# Designing a helical minibinder for a DUF2089 family protein

This site mixes greasy side chains with acids, bases and hydroxyl groups. A binder must cover the hydrophobic surface without stranding polar groups that would otherwise be satisfied by water. The target is a DUF2089 family protein from Bacteroidota, possibly a single domain of it, and the binder has 93 residues. All structures and outcomes here are predictions, and none comes from an experiment.

Target sequence: MLPTNCPSCQAQLKVKCLKCENCQTEVSGSYDLPLLALLPESDQQFILRFVINSGSLKEMASELKLSYPTVRNMLNDIINKIKTDEK

Starting binder: SRKKLIIKLKKLKKKLQKLYRKYKKKNPYSPETFVIFFIIEEIDKAIRFIKQRNEEKYKKYLKLILQILKEMEEKNKEFKEFVEEMEEIIKEA

Modelled complex:
């Protein structure tokens, strides 16, 4: 899992270097982590499953073996986190 | 107290992490494996809001965790212990 926060001071990390495994080129700079990468891994996995299901909460509930209201609440939790980050 | 609440949630999280490793080893792609992982991360969110004294938010997270655990218990009694622990935590919150 990609680390997103400094283990010492908890500040948000930036990307300093990217490496191409094919040709060994390194791209250096100071790059912000993408907004989606800042979500907890479980939220990222939920979003991926939700997109694969074409945005169907009914299919999501069937896949997760949970009730529709429960899966709706899981989605609402993720939405609220995203909205808070957008300020 | 908020400190007692956090300690109980951390104990529950450790038990769930042990269960997660069992399910992940059996089938990392199963719905149960994902749902247990989701609960573990929701506990972390609840702890963060408890530390922030945001009662409205952490109570919402605790209620969601309990609802998910109850639905898992309906299919698998292995989750009964977690439901009982979570109910006690909510009663004290």
């Amino acid at each position: 899992m990609l680390p997103t926060n400094c283990p010492s001071c908890q500040a948000q990390l930036k990307v300093k270097c990217l490496k191409c495994e094919n040709c060994q080129t390194e791209v250096s700079g100071s790059y912000d982590l993408p907004l989606l990468a800042l979500l907890p891994e479980s939220d990222q996995q939920f979003i991926l499953r939700f997109v694969i299901n074409s945005g169907s909460l009914k299919e999501m509930a069937s896949e997760l073996k949970l009730s529709y209201p429960t899966v709706r609440n899981m989605l609402n939790d993720i939405i609220n986190k995203i909205k808070t980050d957008e300020k | 107290s908020r400190k007692k609440l956090i300690i109980k949630l951390k104990k529950l999280k450790k038990k769930l992490q042990k269960l997660y490793r069992k399910y992940k080893k059996k089938n990392p792609y199963s719905p149960e494996t994902f749902v247990i992982f989701f609960i573990i991360e929701e506990i972390d969110k609840a702890i963060r809001f408890i530390k922030q004294r945001n009662e409205e938010k952490y109570k919402k997270y605790l209620k969601l965790i309990l609802q998910i655990l109850k639905e898992m218990e309906e299919k698998n009694k292995e989750f009964k212990e977690f439901v009982e622990e979570m109910e006690e935590i909510i009663k004290e919150a």

The binder meets the target through its second and third helices. Every mutation is in the binder, and each trial is compared with the parent sequence, meaning the best design up to that point.

## Trial 1: Glu41Ala and Leu64Phe

What do a smaller residue in helix 2 and a larger one in helix 3 achieve? The pair is disfavored by the calculation and is dropped. Glu41 hydrogen-bonds to the backbone of target Glu41 and Ser42 and to the serine hydroxyl, which alanine cannot do. Phe64 meets the same target residues as leucine, Asn73 and Met74. Binder Phe34 and Phe38 also lose touch with target Ser42, so loosening around that serine may be the cost.

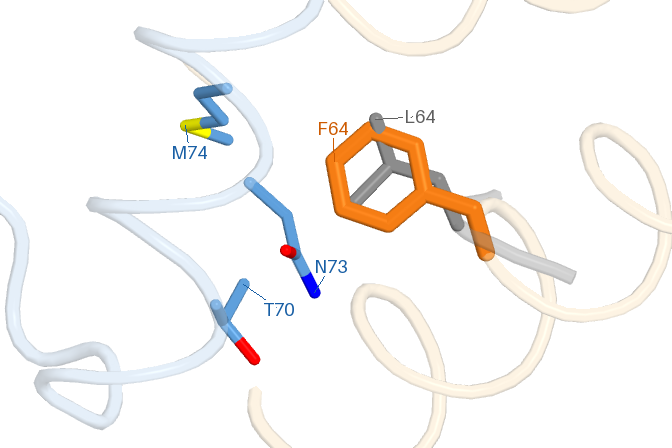
Leu64Phe beside target Thr70, Asn73 and Met74, with the old side chain gray, the new one orange and target residues blue. These views use one predicted model apiece and draw its polar contacts as dashes; only those that persist from model to model count as bonds in the text.

## Trial 2: Pro31Asp and Tyr61His

How do these polar replacements fare? They are predicted to be tolerated, with no real gain, so the parent sequence stays. Pro31, in helix 2, rests against target Leu64 and Lys65. Aspartate keeps the leucine contact and forms a salt bridge with target Arg49, but binder Glu32 loses its bridge to target Lys65, perhaps an even trade. In helix 3, histidine preserves tyrosine's hydrogen bond to target Asp77.

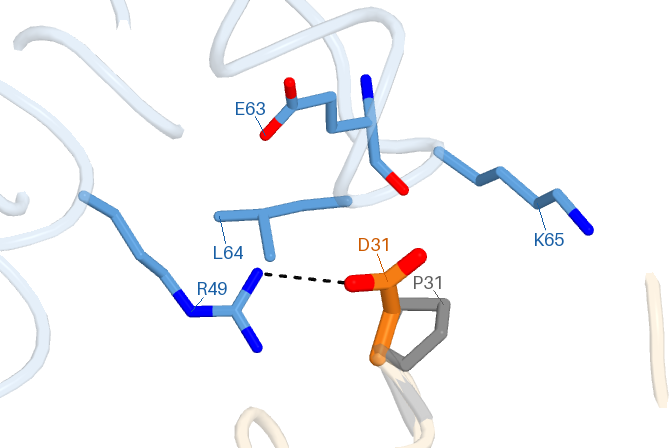
Pro31Asp with target Arg49, Glu63, Leu64 and Lys65.

## Trial 3: Glu41Met, Lys45Asn, Tyr61Leu and Glu71Leu

What follows from a less polar face on both helices? The variant underperforms severely in silico and is discarded. It has no reliable predicted placement, so only the old contacts can guide us. Binder Glu41 bonds to target Ser42, Lys45 pairs with target Asp43 and Asp77, Tyr61 bonds to that same Asp77, and Glu71 bonds to target Ser67 and Thr70. Giving up so much polar anchoring probably explains the result.

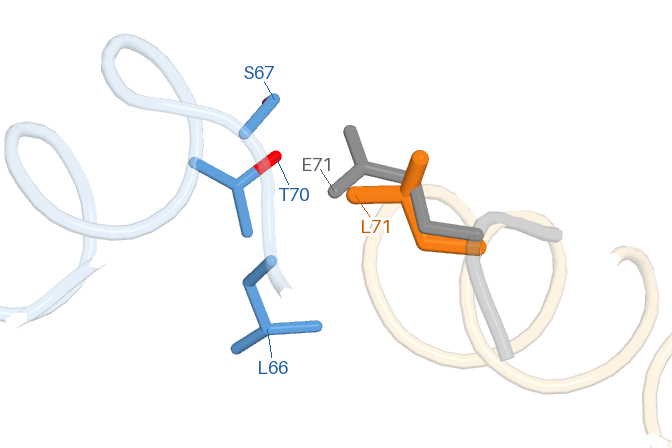
Glu71Leu with target Leu66, Ser67 and Thr70.

## Trial 4: Glu71Gln and Lys75Gly

How does helix 3 respond to an amide and a glycine? The calculation strongly disfavors them, and neither is kept. Gln71 retains the hydrogen bonds to target Ser67 and Thr70, although a neutral amide generally accepts them less strongly than a carboxylate. Gly75 gives up lysine's bond to the backbone of target Lys65 and may destabilize the helix. Binder Val35 and Ile68 also come away from target Leu66.

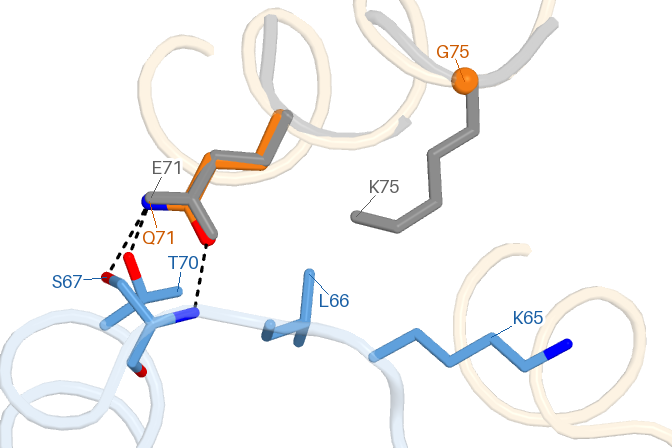
Glu71Gln and Lys75Gly with target Lys65, Leu66, Ser67 and Thr70.

## Trial 5: Phe38Met, Gln67Arg, Ile68Phe and Glu71Gln

What happens when the middle of the interface is reshaped? This set is predicted to be very damaging and is rejected. In the parent sequence, Phe38 and Ile68 converge on target Met74, while Gln67 lies against target Thr70. Swapping their shapes could spoil the fit, and position 71 again loses its charge. With no dependable model of the complex, the cause stays open.

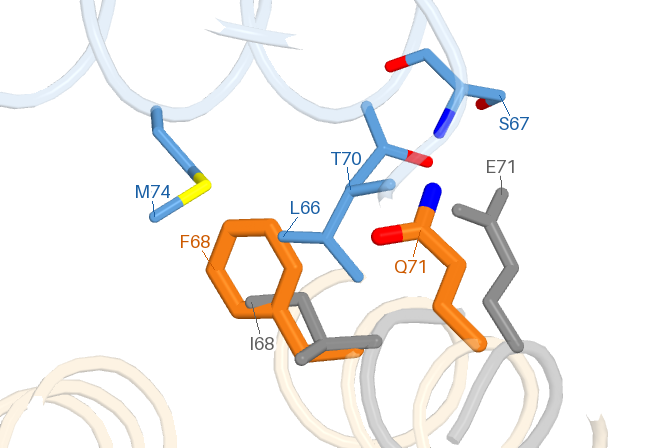
Glu71Gln and Ile68Phe, laid onto the parent's pose, with target Leu66, Ser67, Thr70 and Met74.

## Trial 6: Glu41Asn and Glu71Met

What comes of replacing these two glutamates? The variant is heavily disfavored and is set aside, again without a trustworthy bound structure. Asparagine might still bond near target Ser42, but methionine is a poor substitute for a carboxylate at target Ser67 and Thr70. Disturbing both polar anchors together is a plausible explanation.

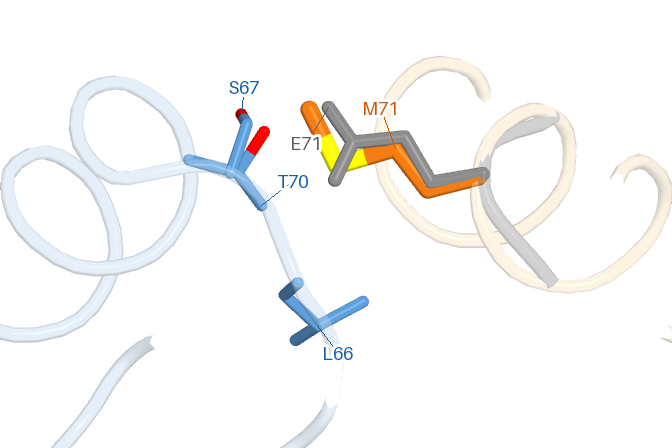
Glu71Met, laid onto the parent's pose, with target Leu66, Ser67 and Thr70.

## Trial 7: Tyr29Gln and Glu71Asp

How do a loop glutamine and a shorter acid compare? They outperform the parent sequence in silico, and both are carried forward. Asp71 keeps the hydrogen bonds to target Ser67 and Thr70 and now touches target Leu66. Binder Ile68 reaches target Thr70, although Lys75 loses its backbone bond to target Lys65. The shorter acid may seat helix 3 more snugly. Position 29 only grazes target Arg49 before and after, but its contribution cannot be excluded.

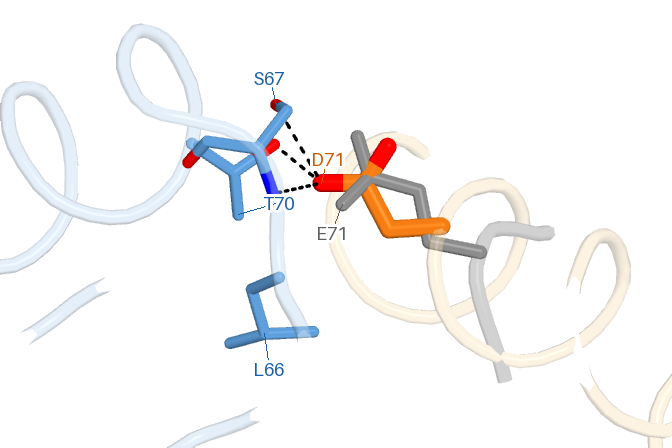
Glu71Asp with target Leu66, Ser67 and Thr70.

## Trial 8: Glu32Ala, Glu41Lys, Phe49Leu and Ile68Pro

What does this mixture of charge and shape changes do? It underperforms by a wide margin and is not adopted. Ile68 spans target Leu66, Thr70 and Met74, whereas proline keeps only the threonine and, lacking a backbone NH, probably distorts helix 3. Lys41 loses the hydrogen bonds around target Ser42, and Ala32 loses the salt bridge to target Lys65. Neither residue at position 49 makes lasting contact.

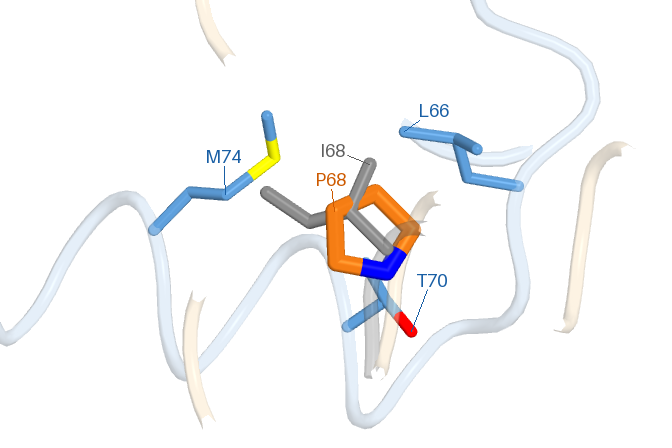
Ile68Pro with target Leu66, Thr70 and Met74.

## Trial 9: Arg48Phe and Asp71Trp

What is the effect of adding aromatic rings? They are predicted to be highly damaging, so the parent sequence stands. The variant cannot be placed with confidence. Arg48, in helix 2, has no persistent target partner, which makes position 71 the likelier cause: a bulky indole cannot accept hydrogen bonds from target Ser67 and Thr70 as aspartate does.

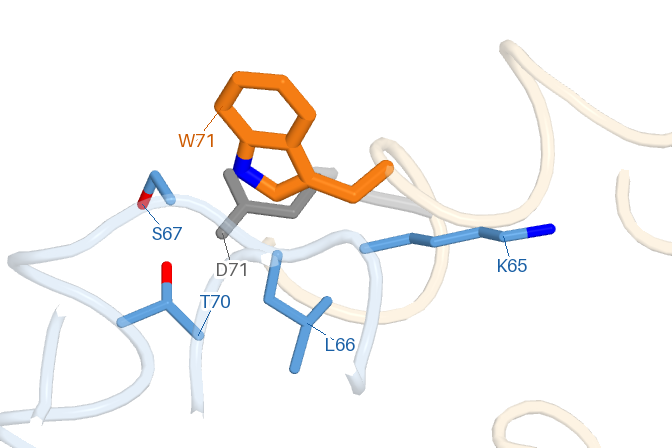
Asp71Trp with target Lys65, Leu66, Ser67 and Thr70.

## Trial 10: Phe37Thr and Met72Phe

What if one ring leaves helix 2 and another joins helix 3? The exchange is disfavored by the calculation and goes no further. Phe37 covers target Glu41 and Ser42, while threonine only brushes the serine. Phe72 leans on target Lys65 and Leu66, the latter scarcely reached by methionine. However, binder Val35 and Ile68 lose that leucine, suggesting that the new ring displaces existing packing.

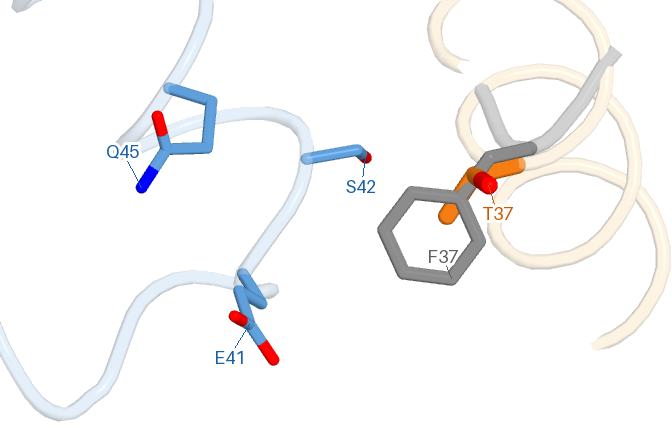
Phe37Thr with target Glu41, Ser42 and Gln45.

## Trial 11: Lys10Arg, Tyr20Arg, Thr33Ala and Glu41Ser

How do two arginines in helix 1 and two smaller residues in helix 2 perform? Together they are predicted to be advantageous, and all four enter the parent sequence. Only position 41 engages the target. Serine gives up glutamate's backbone bonds but keeps a hydrogen bond to target Ser42, and binder Phe38 now reaches target Ile78. A small, neutral hydroxyl may suit this acidic neighborhood, although the other mutations could help through the binder's own fold.

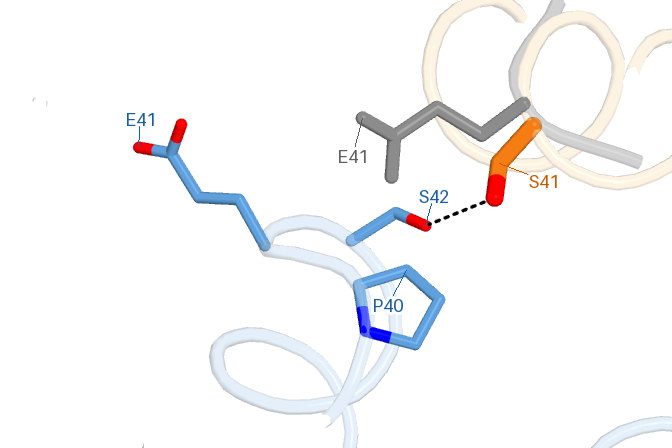
Glu41Ser with target Pro40, Glu41 and Ser42.

## Trial 12: Glu42Ile and Met72Phe

How does this more hydrophobic pair fare? It underperforms in silico and is left behind. Binder Glu42 sits uncomfortably near target Asp43 and Asp77 but forms a salt bridge with target Lys81. Isoleucine removes both effects and finds no partner. Phe72 again lies against target Lys65 and Leu66, while binder Pro31 loses that lysine. The ring now appears in two disfavored variants, though never alone.

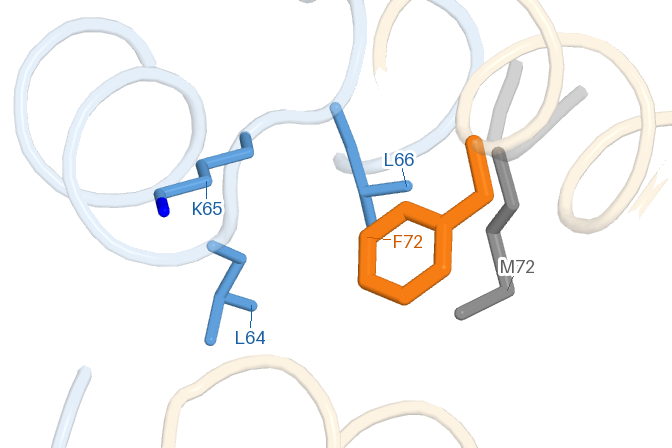
Met72Phe with target Leu64, Lys65 and Leu66.

## Trial 13: Pro31Ile, Phe37Leu, Phe38Tyr and Leu64Lys

What results from exchanging four nonpolar residues? The calculation disfavors the set sharply, and it is discarded. Tyr38 loses target Ile78 and brings a hydroxyl toward a greasy patch. Lys64 gains a salt bridge to target Asp77 but places a charge beside target Met74. Burying these polar groups may be costly. Leu37 keeps the old partners, Ile31 trades target Lys65 for Glu63, and binder Ser41 loses its hydrogen bond.

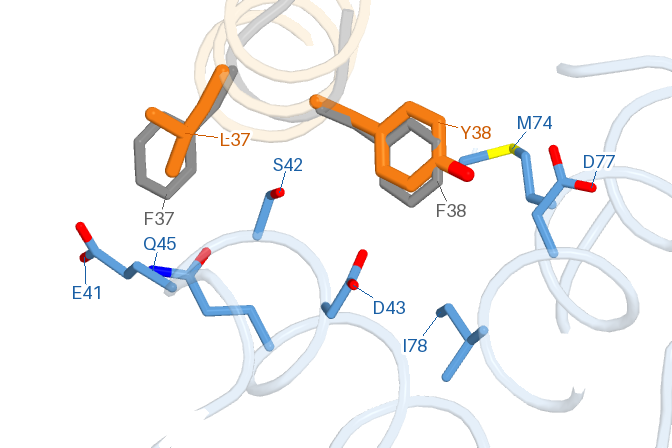
Phe38Tyr and Phe37Leu with target Glu41, Ser42, Asp43, Gln45, Met74, Asp77 and Ile78.

## Trial 14: Val35Ile, Phe37Ala, Asp44Asn and Lys45Glu

How does helix 2 take these changes? They are predicted to be tolerated but bring no advance, so none is kept. Ile35 covers target Leu64 and Leu66 as valine does, and position 44 stays clear of the target. Ala37 surrenders most of the ring's contact, Glu45 loses lysine's bond to the backbone of target Lys87, and Ser41 loses its bond to target Ser42. The contacts do not explain why this costs so little.

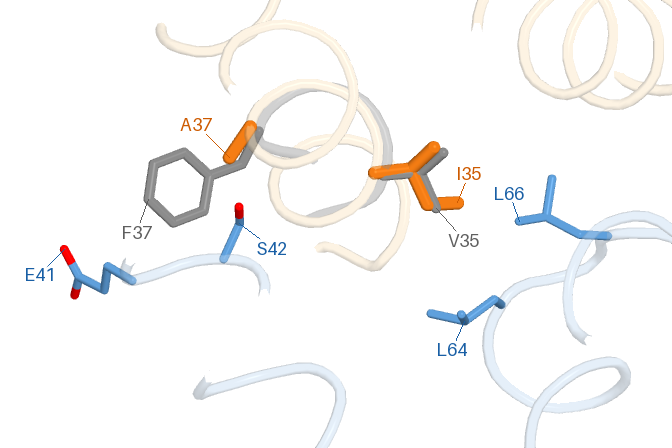
Val35Ile and Phe37Ala with target Glu41, Ser42, Leu64 and Leu66.

## Trial 15: Glu42Leu and Lys70Arg

What do a leucine in helix 2 and an arginine in helix 3 change? The calculation finds little difference, and the parent sequence remains. Leu42 just grazes target Asp77, shedding both the repulsion from target acids and the bridge to target Lys81, effects that may cancel. Position 70 makes no lasting contact either way. This result points toward Phe72 in trial 12, although isoleucine and leucine need not behave alike.

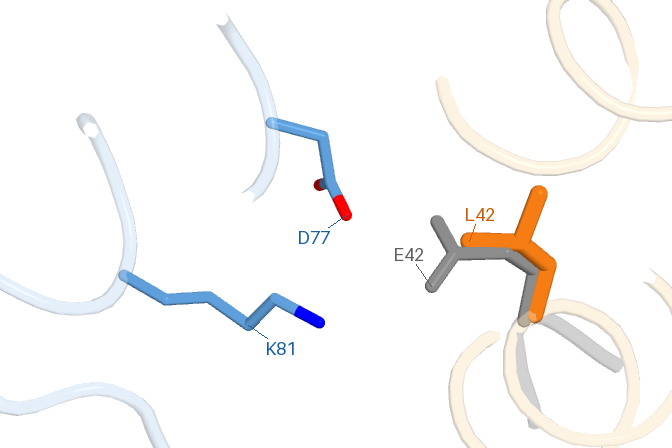
Glu42Leu with target Asp77 and Lys81.

## Trial 16: Glu32Ala and Lys75Glu

What if an acid is removed from helix 2 and one is added to helix 3? The move is neutral in silico and is not retained. Ala32 loses the salt bridge to target Lys65, while Glu75 settles against that lysine, which Lys75 hardly reaches. Either the bridge matters little or the new contact compensates.

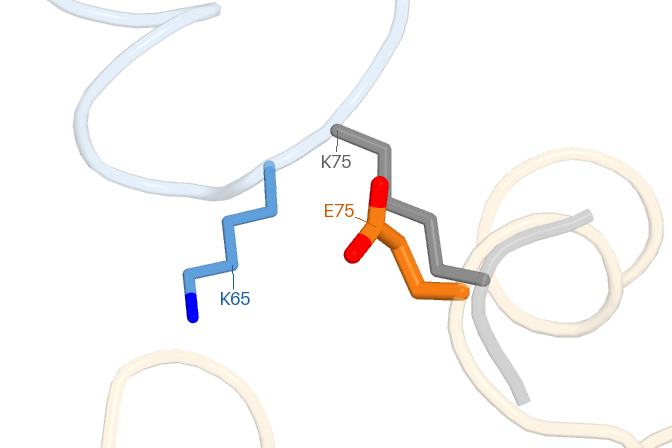
Lys75Glu with target Lys65.

## What this target wants from a binder

The best design comes from trial 11 and carries Lys10Arg, Tyr20Arg, Tyr29Gln, Thr33Ala, Glu41Ser and Glu71Asp. It far outperforms the start in silico, with a confidently predicted interface.

Final binder: SRKKLIIKLRKLKKKLQKLRRKYKKKNPQSPEAFVIFFIISEIDKAIRFIKQRNEEKYKKYLKLILQILKDMEEKNKEFKEFVEEMEEIIKEA

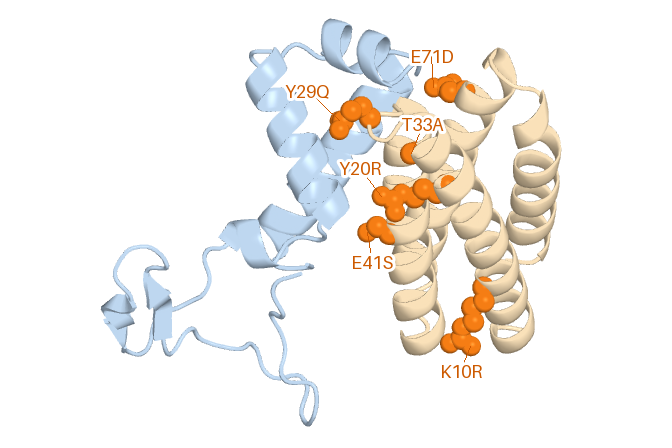
The final complex, with the target pale blue, the binder pale orange and side chains that differ from the start as orange spheres.

The predictions favor a hydrophobic center. Binder Phe34, never mutated, spreads across target Ser42, Gln45, Phe46, Arg49 and Leu64. Valine or isoleucine at position 35 covers target Leu64 and Leu66, while binder Phe38, Leu64 and Ile68 surround target Met74.

They also favor compact polar anchors on either side: aspartate at position 71 for target Ser67 and Thr70, and serine at position 41 for target Ser42. Every variant lacking an acid at 71 is strongly disfavored, though each carries other mutations too. Binder positions 31, 32, 37, 42, 45 and 61 appear more forgiving, since each changes in a tolerated variant.

On the same computed evidence, avoid proline at 68, a ring at 72, and polar groups at 38 and 64. An added salt bridge or ring contact does not in itself improve the prediction, so check what it costs the surrounding packing.